# Tuning a minibinder against a Paramecium peptidase C39-like protein

The target is a peptidase C39-like domain-containing protein from Paramecium, possibly just one domain of it: MGSFKYTVLILILLSTYGWGYKLRSITAYQNCDIKWGKEQLNNNSSKTICSNGSLLSCLSMILQTSSKPINSRAVNPAVLNKYLMNNNGYKQGDEINFSALSNIGVVFVKTVSDLKQAQDYFNSNHYIVLNLNYGKNYGVLIGFDDSDKSNVAYYINNPIVPSQTKVEAKDISVAIIFKAL

The starting design is a 63-residue minibinder: MSLTDKAIEEIRSLPDEEQEELAKIAQAQAKLNDEKGTYLSRAQFRVKIAVIEDIRKRAAAKQ

Folding the sequences together gives this model.
């Protein structure tokens, strides 16, 4: 019916190869999804997945995207929250112990402040969680465009601000690097 | 104006239901590219990002 108005878009989208730019298809969860947002984060009654679950949600997006179920259940923020509570996955309060993830197929590699290193890890089949605005907002990197070296664009899935797709270096405190086994 | 810029303008002008159909195609293609470890040209990358941005802007505008 409207097939001709897709012509340019379809030709670009149907290409199966190119070079230079990686765009990942990463599951996008929202912290405040009604299915899990009101669940208490760890045993802390004042904090919920909605209020403080950005890092939890980012990790659950990585686990789901890399096909790492927990007890044959597809991972979402609620499933991961319960796993961490039951497996020494929380340090104090809502601080996640990344070593708990290795038993379910995701390894913490390192934290870097040099975003060029994050780019290199992203391009070498690692997952990157960006810490935004000094610590309580996080996003999973889905791609970046460094055609302007002085103003690199980073594209993310942000579980607390779902409409935010692009951030810049000034918005990023550190990058946390993970590898799926 | 490049063909890429024209394609991005087309995306932004689509009715919601047509944009949603293109978003499904873009997401399916991105998953195939990721599974095969393939890279995109900058034009392909920019168009696919524009689709994602537009989906999110329309979702935010609805509430």
């Amino acid at each position: 019916m409207g097939s001709f108005k897709y012509t340019v878009l379809i030709l670009i989208l149907l290409s199966t190869y190119g070079w230079g730019y990686k765009l990942r298809s990463i599951t996008a969860y929202q912290n405040c999804d009604i299915k899990w947002g009101k669940e208490q984060l760890n045993n802390n009654s004042s904090k919920t997945i909605c209020s403080n679950g950005s890092l939890l949600s980012c990790l659950s997006m990585i686990l789901q995207t890399s096909s790492k179920p927990i007890n044959s259940r597809a991972v979402n923020p609620a499933v991961l929250n319960k796993y961490l509570m039951n497996n020494n996955g929380y340090k104090q309060g809502d601080e996640i112990n990344f070593s708990a993830l290795s038993n379910i197929g995701v390894v913490f590699v390192k934290t870097v402040s040099d975003l060029k290193q994050a780019q290199d890890y992203f391009n070498s089949n690692h997952y990157i969680v960006l810490n935004l605005n000094y610590g309580k907002n996080y996003g999973v990197l889905i791609g970046f465009d460094d055609s302007d070296k002085s103003n690199v664009a980073y594209y993310i899935n942000n579980p607390i601000v779902p409409s935010q797709t692009k951030v810049e270096a000034k918005d990023i405190s550190v990058a946390i690097i993970f590898k799926a086994l | 104006m490049s063909l890429t810029d024209k394609a991005i303008e087309e995306i932004r002008s689509l009715p919601d239901e047509e944009q949603e159909e293109l978003a499904k195609i873009a997401q399916a293609q991105a998953k195939l590219n990721d599974e095969k470890g393939t890279y995109l040209s900058r034009a392909q990358f920019r168009v696919k990002i524009a689709v994602i941005e537009d989906i999110r802007k329309r979702a935010a505008a609805k509430q």

The site spans the target's N-terminal helix, a loop from Ser15 to Ser25, and strands carrying Gly143 to Asp145 and Tyr155 to Asn157. The binder's first two helices lie against the target's helix, a connecting loop follows the target's loop, and the third helix reaches the strands. Every complex here is a model, and every binding outcome is a prediction rather than a measurement.

Each variant is built on the current lead, the best design so far, and compared with it.

## 1. What does L14Q do to a loop at the edge of the interface?

Binder Leu14 only grazes target Lys5 and Tyr6. With glutamine there, the prediction is essentially unchanged, and the starting design remains the lead. Gln14 finds no lasting partner, which suggests that leucine's light hydrophobic contact contributes little.

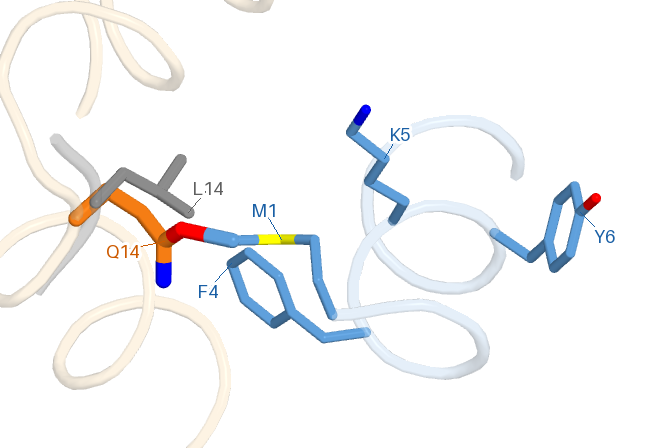
L14Q beside target Met1, Phe4, Lys5 and Tyr6, with the old side chain in gray, the new one in orange and target residues in blue. Dashes in these pictures mark polar contacts in a single prediction; the text goes by what most predictions agree on, which may be fewer bonds.

## 2. How does A30R+K48N play out around target Leu23?

Binder Ala30, in helix 2, brushes target Leu23 and Ser25, while Lys48, in helix 3, rests against Leu13 and Leu23. The pair is favored by the calculation and becomes the current lead.

Arg30 now lies against Leu23, Asn48 keeps only the Leu23 contact, and binder Ile49 joins them. The salt bridge from binder Glu18 to target Lys5 disappears, as does a hydrogen bond from binder Tyr39 to the backbone of target Asn123. Fuller coverage of Leu23, partly by arginine's long aliphatic stem, may explain the gain, but neither mutation can be credited alone.

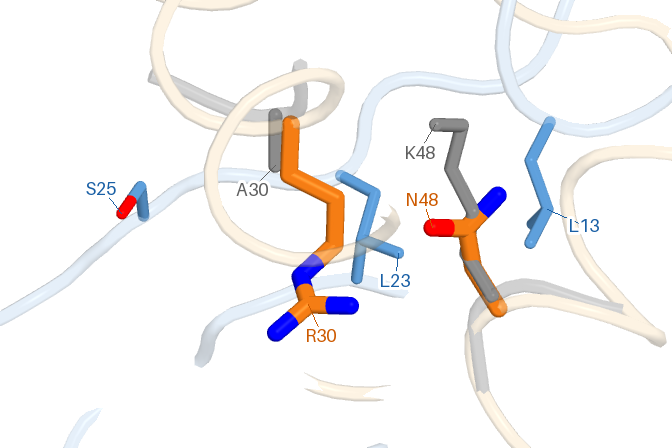
A30R+K48N with target Leu13, Leu23 and Ser25.

## 3. Does a branch nearer the backbone matter in L14I?

In the current lead, binder Leu14 has no persistent contact with the target. The isoleucine variant scores about level and is not kept. Ile14 does reach target Tyr6, and binder Ile25 and Gln29 engage target Leu13, but these additions around the N-terminal helix seem to count for little.

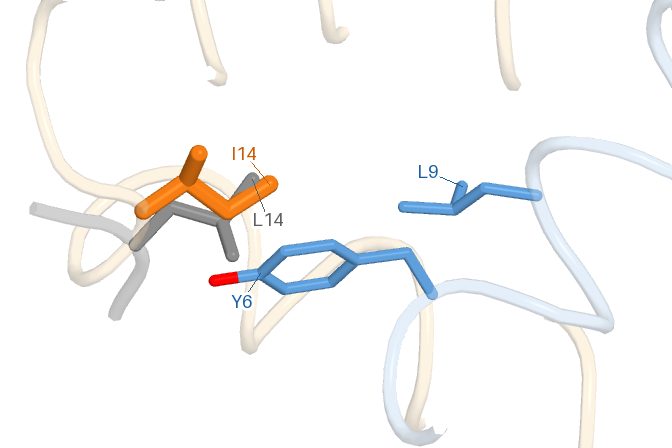
L14I near target Tyr6 and Leu9.

## 4. What happens when F45L trades a ring for an aliphatic chain?

Binder Phe45, in helix 3, touches target Tyr21, Leu23, Gly143, Phe144, Asp145 and Tyr155. The modelled interaction gets weaker with leucine, so Phe45 stays. Leu45 keeps the other neighbors but no longer reaches Gly143 or Phe144. The broad, flat ring probably fills this space between loop and strands more completely.

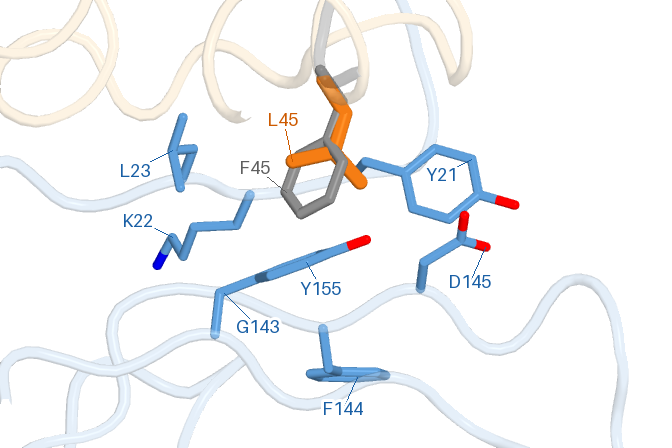
F45L among target Tyr21, Leu23, Gly143, Phe144, Asp145 and Tyr155.

## 5. What comes of moving a hydroxyl with T38V+V47S?

Binder Thr38, in the connecting loop, skims target Thr16, and Val47, in helix 3, sits against target Ile12 and Leu13. The variant is a large predicted loss and is discarded.

The binder settles into a different pose. Ser47 has no stable contact, Val38 forms a backbone hydrogen bond with target Leu23, and binder Tyr39 lets go of target Gly18 and Trp19. Putting a small polar group against a hydrophobic helix face is a plausible cause, though this variant cannot separate the two mutations.

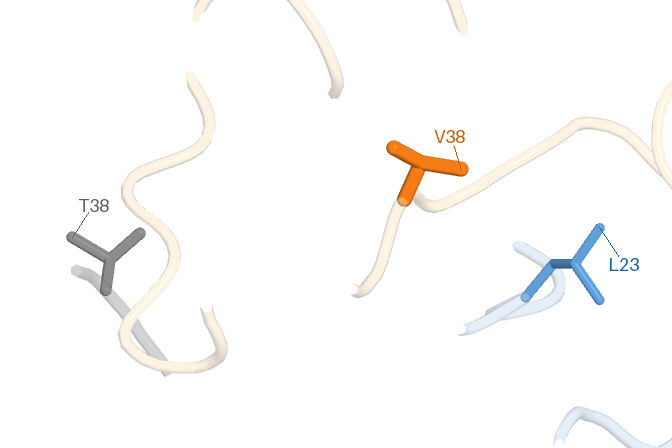
T38V from the T38V+V47S variant near target Leu23, with the old binder laid onto the new pose.

## 6. How does a bulky ring fare in Q29W?

Binder Gln29, in helix 2, lightly touches the target from Leu13 to Thr16. Tryptophan comes out behind in the prediction and is dropped. Trp29 does lean on Leu13, but binder Leu40 loses its backbone hydrogen bond with target Trp19. The large ring may disturb the fit between the neighboring loops.

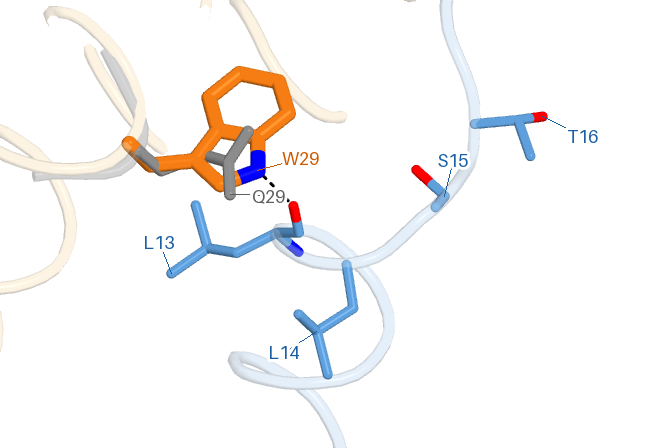
Q29W beside target Leu13, Leu14, Ser15 and Thr16.

## 7. What does T38V do by itself?

This mutation swaps a hydroxyl for a methyl on binder Thr38, which only skims target Thr16. The variant scores above the current lead and replaces it.

Val38 has no steady target contact in this model, but its neighbor Tyr39 regains the hydrogen bond to the backbone of target Asn123. The benefit may therefore be indirect, through how the loop sits. The result also points to V47S, alone or in combination, as the source of the loss in variant 5.

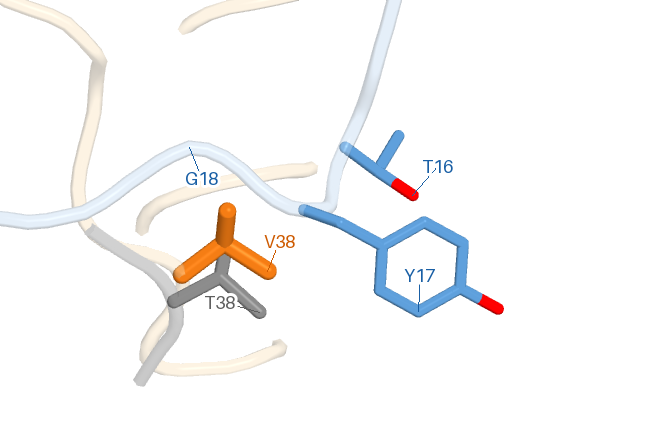
T38V near target Thr16, Tyr17 and Gly18.

## 8. What changes when Y39E puts an acid in the loop?

Binder Tyr39 lies along target Trp19 through Lys22 and hydrogen-bonds to the backbones of Gly18 and Asn123. The calculation sees little difference with glutamate, and the lead keeps tyrosine.

Glu39 gives up those contacts for a hydrogen bond to the backbone of target Gly20, while binder Gln44 gains one to the backbone of target Leu11. The contacts do not readily explain this tolerance, and it casts doubt on the Asn123 bond as the reason for the previous gain.

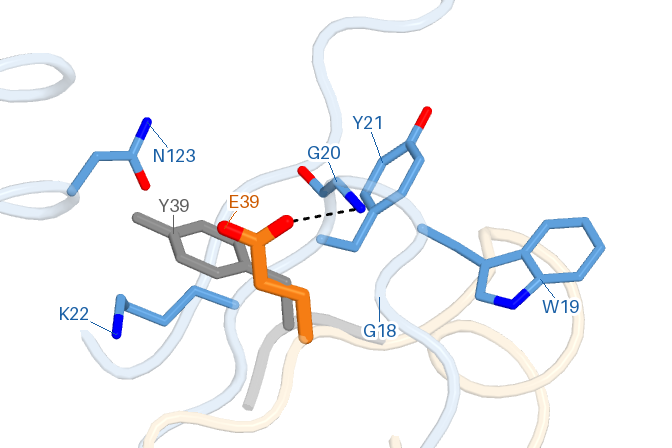
Y39E with target Gly18, Trp19, Gly20, Tyr21, Lys22 and Asn123.

## 9. And a positive charge next door, with L40K?

Binder Leu40 pairs its backbone with that of target Tyr21 and sets its side chain against Leu23. Lysine is strongly disfavored by the calculation, so Leu40 stays. Lys40 loses both interactions and merely brushes target Thr16 and Gly20. A charged side chain likely sits poorly in this hydrophobic spot and pulls the backbone away from its partner.

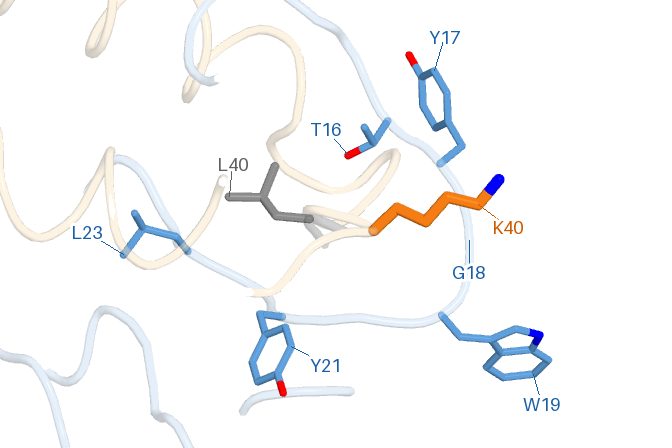
L40K with target Thr16, Gly18, Trp19, Tyr21 and Leu23.

## 10. Does Q19L register away from the interface?

Binder Gln19, early in helix 2, makes no sustained contact with the target. Leucine brings a predicted gain, and this variant becomes the current lead. Leu19 makes no sustained contact either, so the interface offers no explanation. Leucine suits helices and might steady the binder's own fold, but that is conjecture.

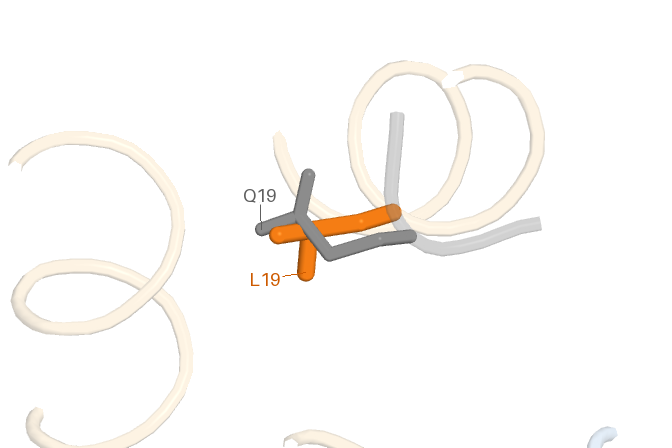
Q19L, with no target residue close enough to be drawn.

## 11. What is the effect of trimming a side chain with Q27A?

Binder Gln27, in helix 2, makes only glancing contact with target Ser25. Alanine leaves the prediction about where it was and is not adopted. Ala27 grazes Ser25 just as lightly, so the glutamine amide appears to do little here.

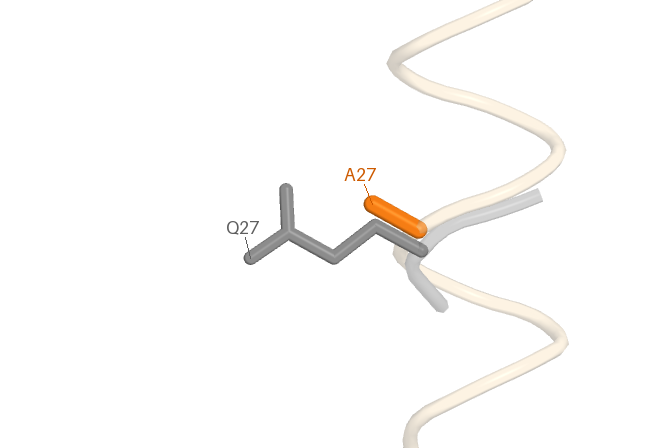
Q27A, with no target residue near enough to be shown.

## 12. How does an imidazole sit in helix 3 with N48H?

Binder Asn48 rests against target Leu23. The histidine variant comes out roughly even, leaving the lead as it is. His48 keeps Leu23, reaches target Ile12 and hydrogen-bonds to its backbone. Those additions may be offset by the cost of burying a larger polar group.

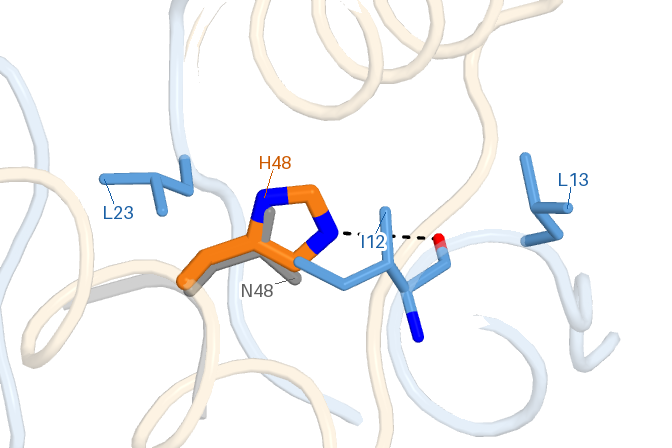
N48H with target Ile12, Leu13 and Leu23.

## 13. What do the conservative swaps V38I+R42K add up to?

In the current lead, binder Val38 touches target Tyr17. Arg42, in helix 3, lies against target Tyr21, hydrogen-bonds to Ser147 and forms a salt bridge with Asp145. The pair makes no clear predicted difference and is not kept.

Ile38 only skims Ser15 through Tyr17, while Lys42 keeps Tyr21 and Ser147 but loses the salt bridge. That bridge may be dispensable, although the two mutations could also be masking each other.

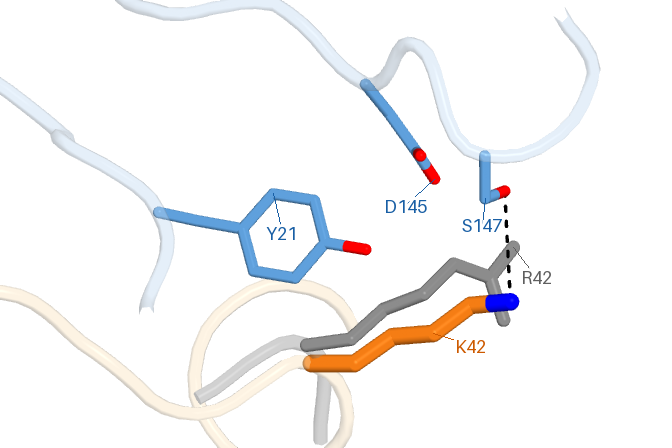
R42K from the V38I+R42K variant, with target Tyr21, Asp145 and Ser147.

## 14. Where does A7M+Q27N leave the first two helices?

Binder Ala7, in helix 1, has no regular target partner in the current lead, and Gln27 grazes target Ser25. The variant scores on a par with the lead, which stays in place.

Met7 reaches target Thr7, Val8 and Leu11. Asn27 hydrogen-bonds to Ser25, while binder Asp34 loses its bond to that residue's backbone and gains a salt bridge with target Lys22. The polar changes may simply cancel, and the added helix contact brings no evident benefit.

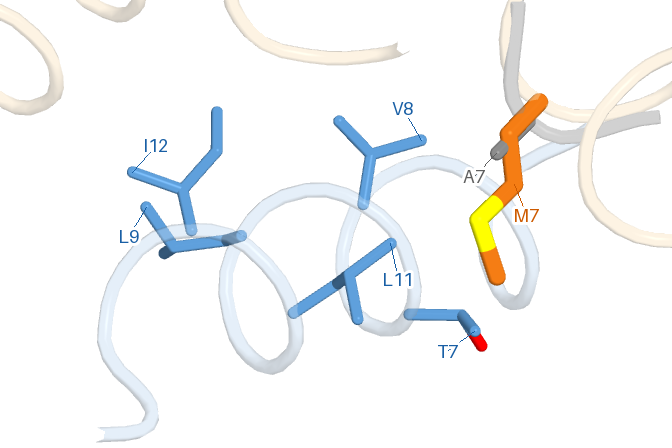
A7M from the A7M+Q27N variant, beside target Thr7, Val8, Leu9, Leu11 and Ile12.

## 15. Does side-chain shape matter in L40I?

Binder Leu40 contacts target Leu23 and shares a backbone hydrogen bond with Tyr21. With isoleucine the modelled interaction holds about steady, and the lead keeps leucine. Ile40 preserves the hydrogen bond and shifts its side-chain contact to Tyr21. Set beside L40K, this suggests that hydrophobic character and backbone pairing matter more than exact shape.

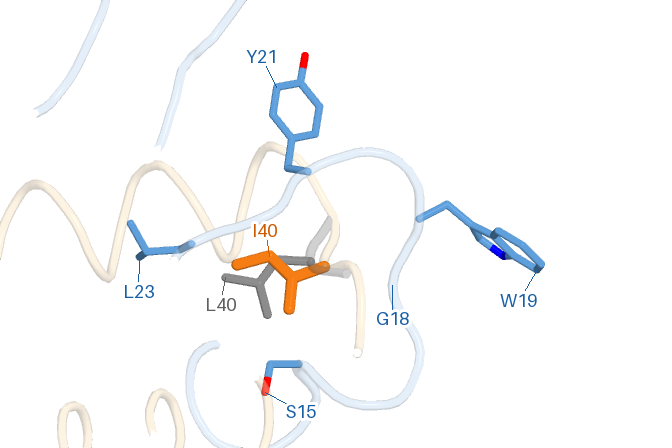
L40I with target Ser15, Gly18, Trp19, Tyr21 and Leu23.

## 16. What follows from removing a charge with E10M?

Binder Glu10, in helix 1, just reaches target Lys5. Methionine is neutral in the prediction and is not carried forward. Met10 meets target Leu9, and binder helix 2 adds contacts with target Leu13 and Leu14. Once again, extra contact with the N-terminal helix appears to be worth little.

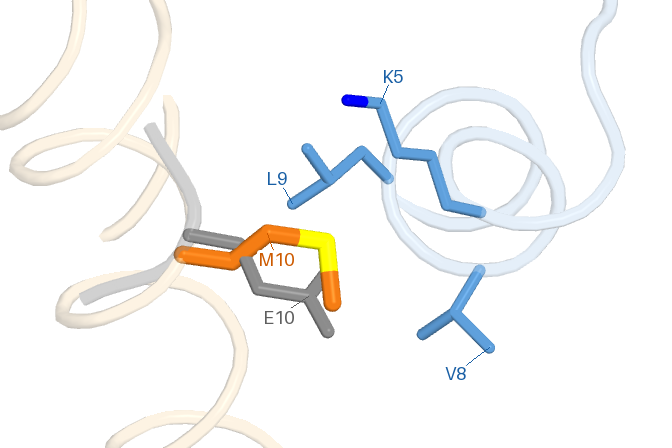
E10M near target Lys5, Val8 and Leu9.

## 17. What do two tryptophans do in L14W+E18W?

Neither binder Leu14, in the first loop, nor Glu18, in helix 2, contacts the target consistently in the current lead. The variant scores below the lead and is set aside.

Trp14 finds no steady partner, and Trp18 touches only target Met1, at the tip of the chain. Two large rings left with little to bury against may be a liability, but the loss cannot be assigned to either one.

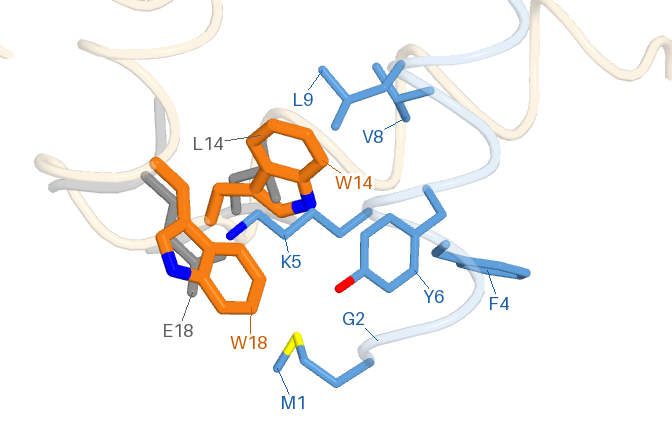
L14W+E18W near target Met1, Phe4, Lys5, Tyr6 and Leu9.

## What does this target want from a binder?

The best design overall is variant 10, which carries Q19L+A30R+T38V+K48N. It comes out far ahead of the starting design in the prediction, and its interface is modelled with confidence.

Its sequence is: MSLTDKAIEEIRSLPDEELEELAKIAQAQRKLNDEKGVYLSRAQFRVNIAVIEDIRKRAAAKQ

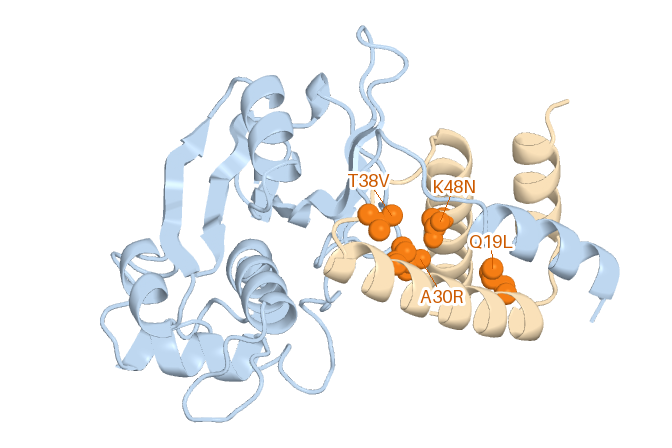
The whole final complex, with the target in pale blue, the binder in pale orange and the side chains that differ from the start as orange spheres.

The predictions favor a close fit around target Tyr21 and Leu23. Binder position 40 suits leucine or isoleucine, with its backbone bonded to Tyr21. Position 45 prefers phenylalanine to leucine, probably because the ring reaches Gly143 and Phe144. Arg30 and Asn48, favored as a pair, also cover Leu23, and histidine serves about as well at 48. Valine is preferred to threonine at 38, and position 47 appears to need a hydrophobic side chain against target Ile12. Leu19 is favored for reasons the contacts do not reveal.

Polar contacts complete the modelled interface. Binder Asp34 forms a salt bridge with target Arg24, Arg42 engages Asp145 and Ser147, and Arg56 hydrogen-bonds to Ile156, Asn157 and Thr165. Their importance is less certain, since Asp34 and Arg56 are never mutated and a variant with Lys42 holds level. Tyr39, despite its broad contact, can give way to glutamate with little predicted change.

The calculations argue against lysine at binder position 40, leucine at 45, tryptophan at 29, paired tryptophans at 14 and 18, and probably serine at 47. They offer little reward for extra contact with the target's N-terminal helix, and favor keeping the hydrophobic fit and backbone pairing around Tyr21 and Leu23 intact.